# A nanobody against a Pseudomonas acyl carrier protein

The nanobody covered an acidic patch of this Pseudomonas acyl carrier protein, where helical segments meet loops containing exposed glycines. The surface offered carboxylates for charge pairing and open backbone for hydrogen bonding.

Target sequence: MDNEALRNKLNVMIAEQLGISEQEVSRGYGGYGHTLENLGADEYDIISLLMALSGEFGISISDEDAQTLDTPKAIYEYILKQTKG

Starting nanobody: QVQLVESGGGLVQPGGSLRLSCAASGFTDRIRVMAWFRQAPGKEREGVSWLRIIDGSTTYVDSVKDRFTISRHNANNTVYLQMNMLKPEDTAIYYCAARSSASRDYEPERFRYWGQGTQVTVSS

Predicted starting complex, target first:
């Protein structure tokens, strides 16, 4: 899966979990502090999203790593590292 | 904390109308969904209608579609439920609920703030 396809798939999953548009998710890649919380996630939403990502990409996300995954950009970079590195 | 206070319940004949109000106060800046639920005697609490604050979009349970309208007053954090063509099966305690999550999972356990409820009785 190339990087653009990964980003598109990630955007769909985040948008569905948070009840927002993919366009709104895309703004979270700008590094402006657009956290998942600022996009409308509560703690349950974030946990549910990370569980869905673990299942979809076949990865294990430790509690320690999960604490750093607070933006769409951070999640994208993490998934890329875990699946291509 | 957020406090929710319902009003407008009462006794009405079948086919009649009522308007419920829910006034929200406290730290409301992060509230993203406000909703109405109801609980009839001997039944579980069920969702009735939901309003998303950011864009004003609305959702209804099928049994009240085209009879009930959820709306919001822009200036004072008050949400309304206009109930028309009321039927005896609409008899219930109606609860206002609110939460910060923008998720579209509207199960009752996903709502953090609840009002005390207001009784609606539809009887001849």
């Amino acid at each position: 899966m190339d990087n653009e396809a990964l980003r598109n798939k990630l955007n769909v999953m985040i948008a569905e979990q948070l009840g927002i548009s993919e366009q709104e998710v895309s703004r979270g890649y700008g590094g402006y502090g657009h956290t998942l919380e600022n996009l409308g996630a509560d703690e349950y939403d974030i946990i549910s999203l990370l569980m869905a990502l673990s299942g979809e990409f076949g990865i294990s996300i430790s509690d320690e790593d999960a604490q750093t995954l607070d933006t769409p950009k951070a999640i994208y970079e993490y998934i890329l590292k875990q699946t291509k590195g | 904390q957020v406090q929710l206070v319902e009003s407008g319940g009462g006794l009405v004949q079948p086919g009649g109308s009522l308007r419920l109000s829910c006034a929200a106060s406290g730290f409301t800046d992060r509230i993203r969904v406000m909703a109405w639920f109801r609980q009839a005697p001997g039944k579980e609490r069920e969702g009735v209608s939901w309003l998303r604050i950011i864009d004003g979009s609305t959702t209804y349970v099928d049994s009240v579609k085209d009879r009930f309208t959820i709306s919001r007053h822009n200036a004072n954090n008050t949400v309304y439920l206009q109930m028309n063509m009321l039927k005896p099966e609409d008899t219930a305690i109606y609860y206002c609920a609110a939460r910060s999550s923008a998720s579209r999972d509207y199960e009752p356990e996903r709502f953090r703030y609840w009002g005390q409820g207001t009784q609606v009785t539809v009887s001849s």

Numbering runs sequentially along each chain, not by an antibody scheme. All structures were modelled, and every effect on binding is a computed judgment of the interface rather than a measurement.

Initially, the nanobody's CDR3 lay across target Leu18, Gly19, Gly40, Asp42, Tyr44 and Asp45. In CDR1, Arg30 paired with target Glu37 and Arg32 rested on target Gly40, while Arg52 of CDR2 bonded to the target's Gly19 backbone. Every change below was made in the nanobody, on the best design so far, called the parent sequence.

## Design 1: Ser101 to Ile

Isoleucine in place of Ser101 was predicted to weaken binding sharply. This CDR3 serine had sat against target Asp42 and hydrogen-bonded to target Asp45. Isoleucine brings a branched hydrocarbon to those carboxylates and has no hydroxyl, which may explain why the complex could not be modelled reliably.

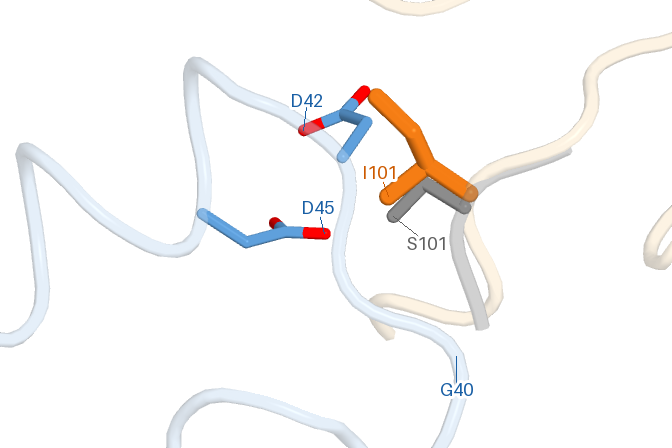
Ile101 laid onto the parent's pose near target Gly40, Asp42 and Asp45, with the old side chain gray, the new one orange and target residues blue. The close-ups each come from a single predicted structure, whose polar contacts are dashed; the text counts only contacts that most of the models share.

## Design 2: Arg32 to His, Ser101 to Ile

Histidine in place of Arg32, with isoleucine in place of Ser101, was predicted to impair binding severely. Arg32 had leaned on target Gly40, and histidine is shorter and mostly neutral. The pose was uncertain, but Ile101 alone had done as much, leaving histidine's effect unknown.

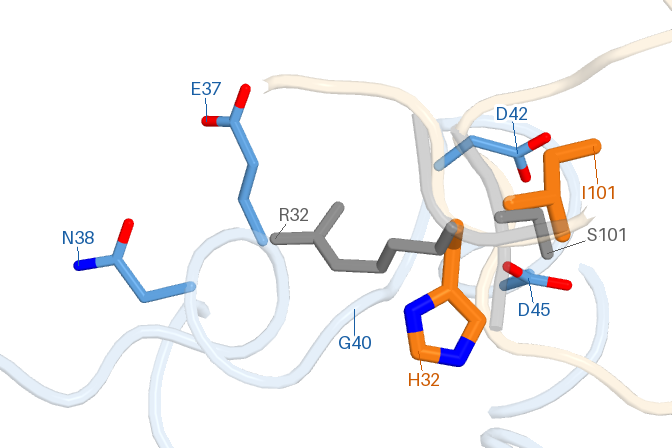
His32 and Ile101 laid onto the parent's pose near target Glu37, Gly40, Asp42 and Asp45.

## Design 3: Ser101 to Val, Ser103 to Asp

Valine in place of Ser101 and aspartate in place of Ser103 were predicted to weaken binding greatly. Ser103, also in CDR3, had made a backbone-to-backbone hydrogen bond with target Leu18. No dependable pose emerged; either the lost hydroxyl at 101 or the negative charge facing an acidic surface could have been responsible.

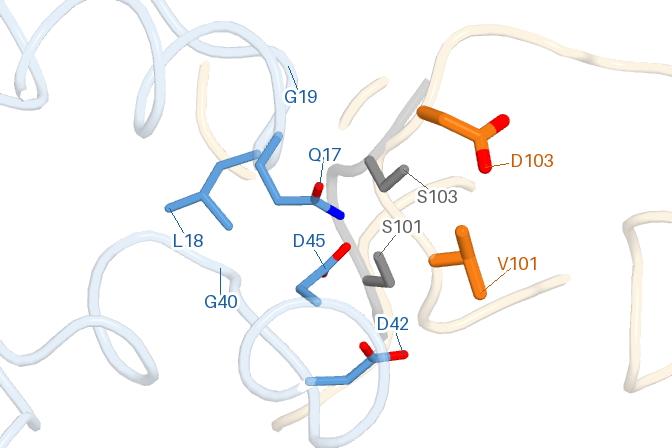
Val101 and Asp103 with target Leu18, Asp42 and Asp45.

## Design 4: Ser103 to Phe

Phenylalanine in place of Ser103 was predicted to impair binding heavily, and the nanobody's placement became doubtful. Although the serine had bonded to target Leu18 through its backbone, the side chain evidently mattered. A large ring may not fit where the chains approach so closely.

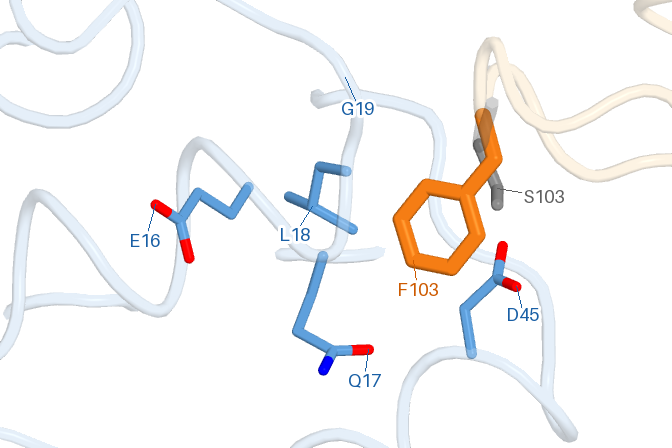
Phe103 with target Gln17, Leu18 and Gly19.

## Design 5: Ser101 to Thr, Ser103 to Met

With threonine in place of Ser101 and methionine in place of Ser103, binding was predicted to weaken substantially, with no trustworthy pose. Threonine kept a hydroxyl that might have reached target Asp45, but its added methyl or the long methionine near target Leu18 could have crowded the loop.

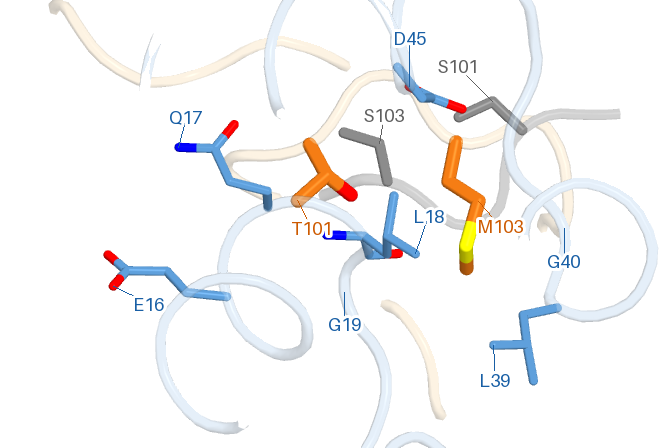
Thr101 and Met103 with target Leu18, Gly40 and Asp45.

## Design 6: Ser100 to Arg, Arg104 to Ser

Arginine in place of Ser100 and serine in place of Arg104 were predicted to impair binding drastically. In CDR3, Ser100 had only grazed target Gly40 and Asp42, whereas Arg104 had lain against target Gly19. Losing that support may have mattered, but the unresolved pose could not separate the changes.

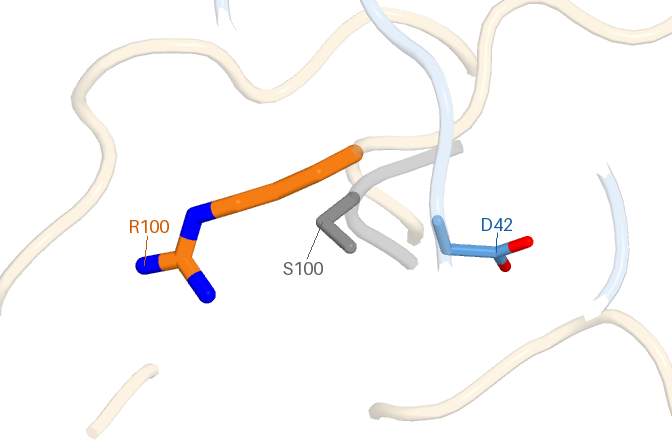
Arg100 with target Asp42.

## Design 7: Arg52 to Lys, Ser100 to Tyr

Lysine in place of Arg52, with tyrosine in place of Ser100, was predicted to leave binding about unchanged. Lysine, also a positively charged donor, preserved the bond to the target's Gly19 backbone, and tyrosine merely brushed target Gly40. Nanobody Ser101 took over the backbone bond to Gly40 from Ala102, and Arg32 bonded to the target's Asn38 backbone. The parent sequence was retained.

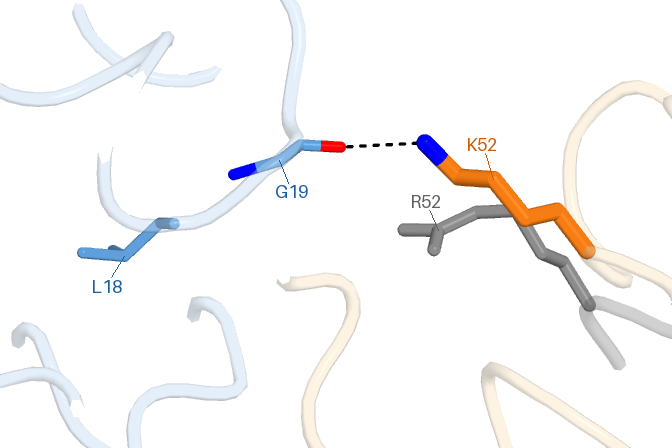
Lys52 with target Leu18 and Gly19.

## Design 8: Arg110 to His

Histidine in place of Arg110 was predicted to weaken binding profoundly. This CDR3 arginine had formed salt bridges with target Asp42 and Asp45 while lying against target Tyr44. Histidine lacks its reach and dependable charge, a likely reason the pose became indeterminate.

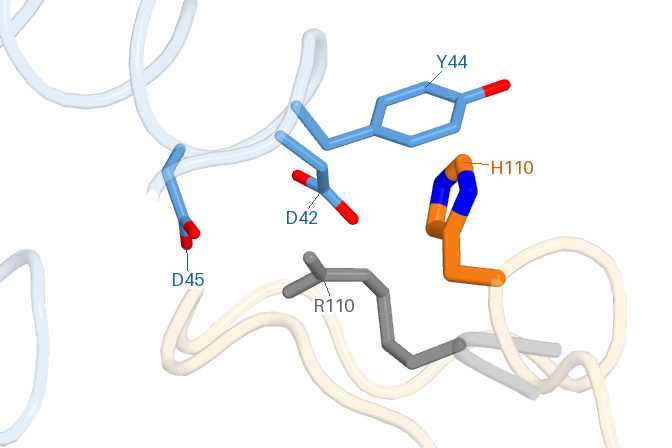
His110 with target Asp42, Tyr44 and Asp45.

## Design 9: Ser101 and Ser103 to Arg

Arginine in place of both Ser101 and Ser103 was predicted to impair binding sharply, and no convincing complex formed. Positive charge might suit an acidic target, but these long side chains probably could not fit where the serines had approached target Asp45 and Leu18.

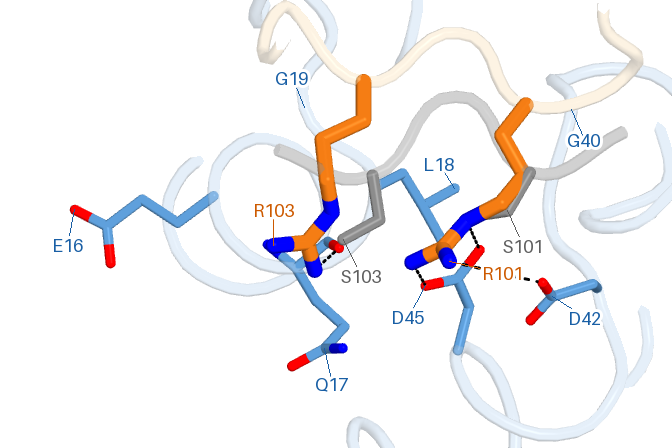
Arg101 and Arg103 with target Leu18, Asp42 and Asp45.

## Design 10: Ser101 to Ile, Arg104 to Gln

Isoleucine in place of Ser101 plus glutamine in place of Arg104 was predicted to weaken binding severely. The pair removed the hydroxyl facing target Asp45 and the charge beside target Gly19, leaving the docking uncertain. Ile101 alone sufficed for such a loss, so glutamine could not be judged.

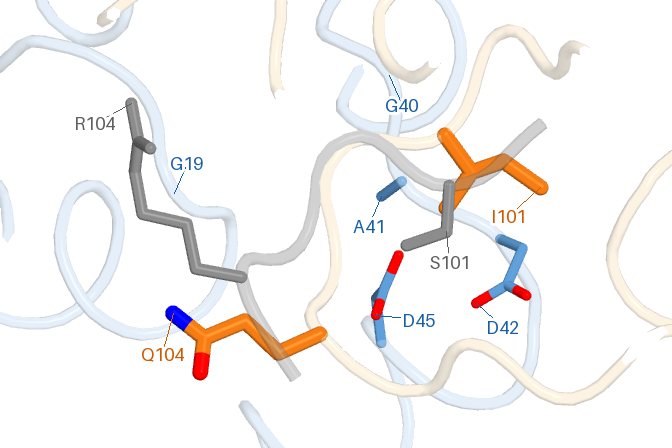
Ile101 and Gln104 with target Gly19, Asp42 and Asp45.

## Design 11: Ala102 to Glu, Arg110 to Ser

Glutamate in place of Ala102 and serine in place of Arg110 were predicted to impair binding greatly, without a reliable pose. The alanine had nestled against target Gly40 and bonded to its backbone. Adding an acid there while removing the partner of target Asp42 and Asp45 plausibly spoiled the charge match.

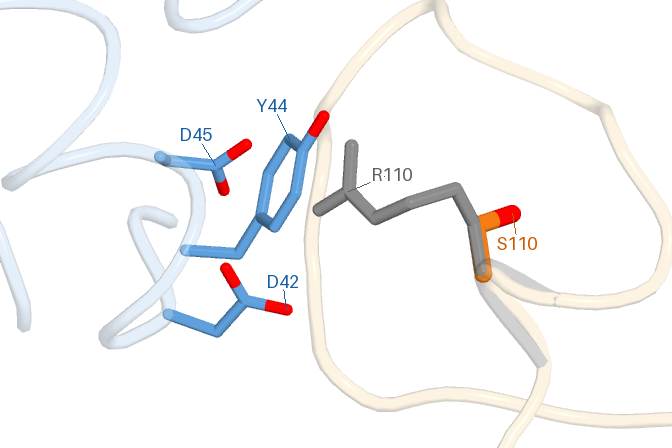
Ser110 laid onto the parent's pose near target Asp42, Tyr44 and Asp45.

## Design 12: Ser100 to Val

Valine in place of Ser100 was predicted to strengthen binding. Where serine had made only glancing contact, valine settled against target Gly40, whose lack of a side chain leaves backbone for a small hydrocarbon to cover. Nanobody Arg32 and Ala102 gave up their Gly40 contacts, and Ala102 rested on target Gly19 instead. This became the parent sequence.

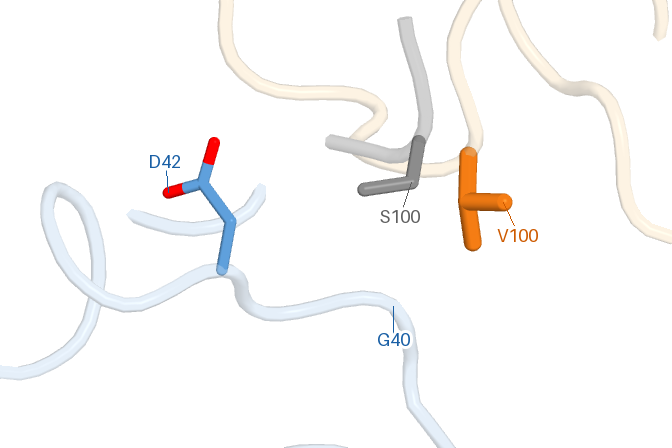
Val100 with target Gly40 and Asp42.

## Design 13: Ser101 to Phe, Ser103 to Asn

Phenylalanine in place of Ser101, with asparagine in place of Ser103, was predicted to weaken binding heavily. The serines' bonds to target Asp45 and Leu18 gave way to an ill-defined pose. Replacing the hydroxyl at 101 with a ring was a plausible cause, though not an isolated one.

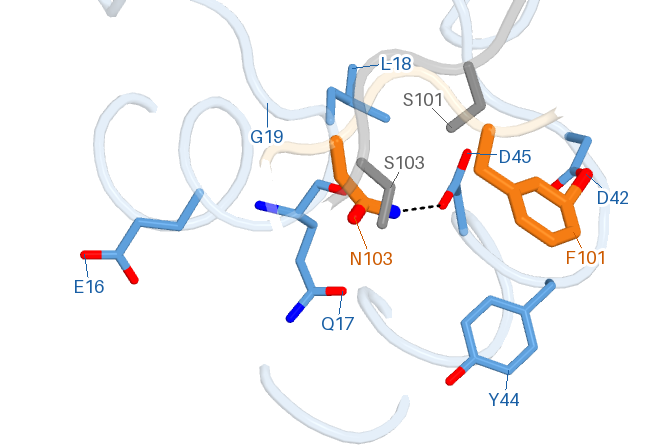
Phe101 and Asn103 with target Leu18, Asp42 and Asp45.

## Design 14: Val100 to Arg, Ala102 to Gly

Arginine in place of Val100 and glycine in place of Ala102 were predicted to improve binding. Arg100 only skimmed target Gly40, while Gly102 traded alanine's contact with target Gly19 for a backbone bond to target Leu18. Nanobody Ser101 gained a backbone bond to Gly40, and Arg32 met target Ile20 and bonded to the target's Leu39 backbone, although Arg30 lost a bond to the target's Glu37 backbone.

Glycine's flexibility may have let the loop seat closer, but the changes were not tested separately. Both entered the parent sequence. Arg100 was thus tolerable here, hinting that design 6 had suffered from losing Arg104.

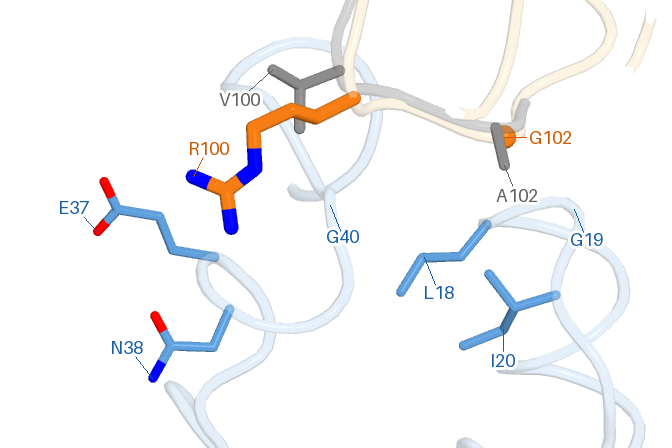
Arg100 and Gly102 with target Leu18, Gly19, Ile20 and Gly40.

## Design 15: Arg100 to Val, Arg110 to Asn

Valine in place of Arg100 and asparagine in place of Arg110 were predicted to impair binding drastically, and the pose became unreliable. Valine had been accommodated beside target Gly40 before, so suspicion fell on the short, neutral asparagine, which cannot form salt bridges with target Asp42 and Asp45.

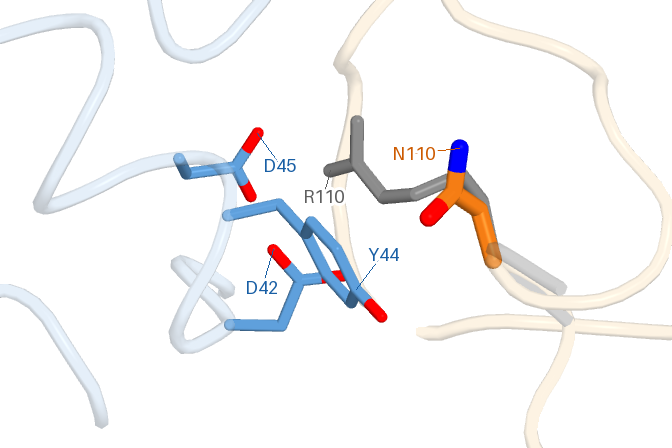
Asn110 laid onto the parent's pose near target Asp42, Tyr44 and Asp45.

## Design 16: Arg100 to Gly, Ser103 to Tyr

With glycine in place of Arg100 and tyrosine in place of Ser103, binding was predicted to weaken greatly. The model found no secure placement. Arg100 had made little contact, and a ring near target Leu18 recalled Phe103, though glycine might also have loosened the loop.

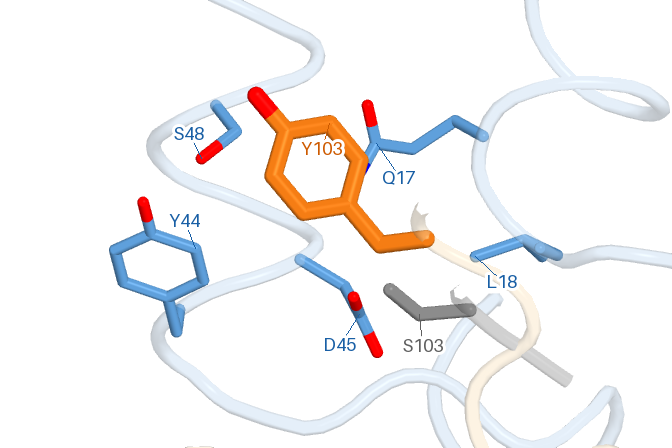
Tyr103 with target Gln17, Leu18, Tyr44 and Asp45.

## Design 17: Arg52 to Lys, Gly102 to Ala

Lysine in place of Arg52 and alanine in place of Gly102 were predicted to impair binding severely. Lysine lost the hydrogen bond to target Gly19, alanine rested on that glycine instead of bonding to target Leu18, and nanobody Arg32 left target Ile20. Both residues had been tolerated earlier, so their cost apparently depended on the surrounding sequence.

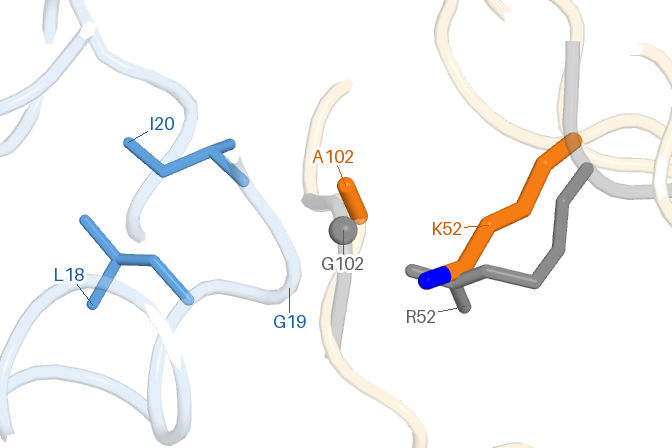
Lys52 and Ala102 with target Leu18, Gly19 and Ile20.

## Design 18: Ile54 to Thr, Ser103 to Asn

Threonine in place of Ile54 and asparagine in place of Ser103 were predicted to strengthen binding. In CDR2, Ile54 had just reached target Glu24, and threonine made no lasting contact. Asn103 kept the backbone bond to target Leu18 and added a bond to the target's Gln17 backbone, a role suited to a compact amide. That bond may explain the gain, although threonine could have contributed. Both changes were kept.

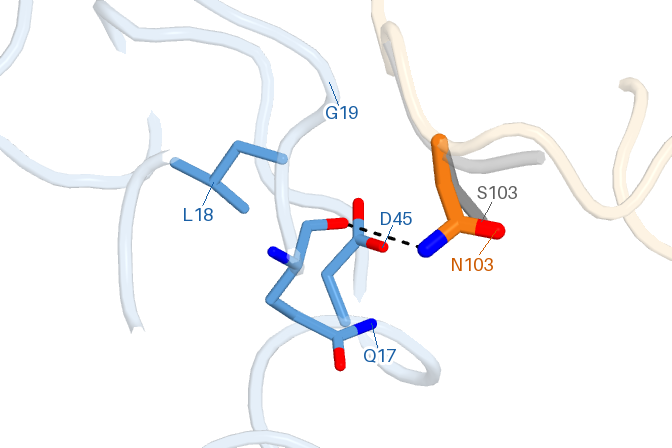
Asn103 with target Gln17, Leu18, Gly19 and Asp45.

## The resulting nanobody

Design 18 was the best overall, carrying Thr54, Arg100, Gly102 and Asn103. Its interface was modelled with confidence, and it was predicted to bind far better than the starting nanobody.

Final sequence: QVQLVESGGGLVQPGGSLRLSCAASGFTDRIRVMAWFRQAPGKEREGVSWLRITDGSTTYVDSVKDRFTISRHNANNTVYLQMNMLKPEDTAIYYCAARRSGNRDYEPERFRYWGQGTQVTVSS

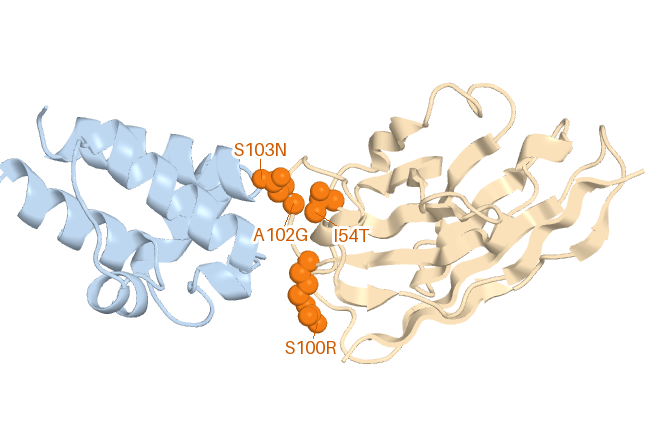
The final complex, with the target pale blue, the nanobody pale orange and side chains differing from the start as orange spheres.

## What this target wants from a binder

The predictions favored a long, positively charged side chain at nanobody position 110, bridging target Asp42 and Asp45 beside Tyr44, and a small hydroxyl at 101 for Asp45. Every design replacing Arg110 or Ser101 fared much worse, although only His110 and Ile101 were tested alone.

They also favored a compact CDR3 tip bonding to exposed backbone: Gly102 and Asn103 at target Leu18 and Gln17, and Ser101 at target Gly40. Around it, nanobody Arg52 bonded to target Gly19, Arg30 met target Asn38, and Arg32 engaged target Ile20, Glu24 and Leu39. Position 100 was more permissive, accepting serine, tyrosine, valine or arginine in different settings.

The models argued against bulky or hydrophobic side chains at 101 and 103. Acids in the CDR3 tip and removal of Arg104 also looked unfavorable, with less certainty because they always accompanied other changes.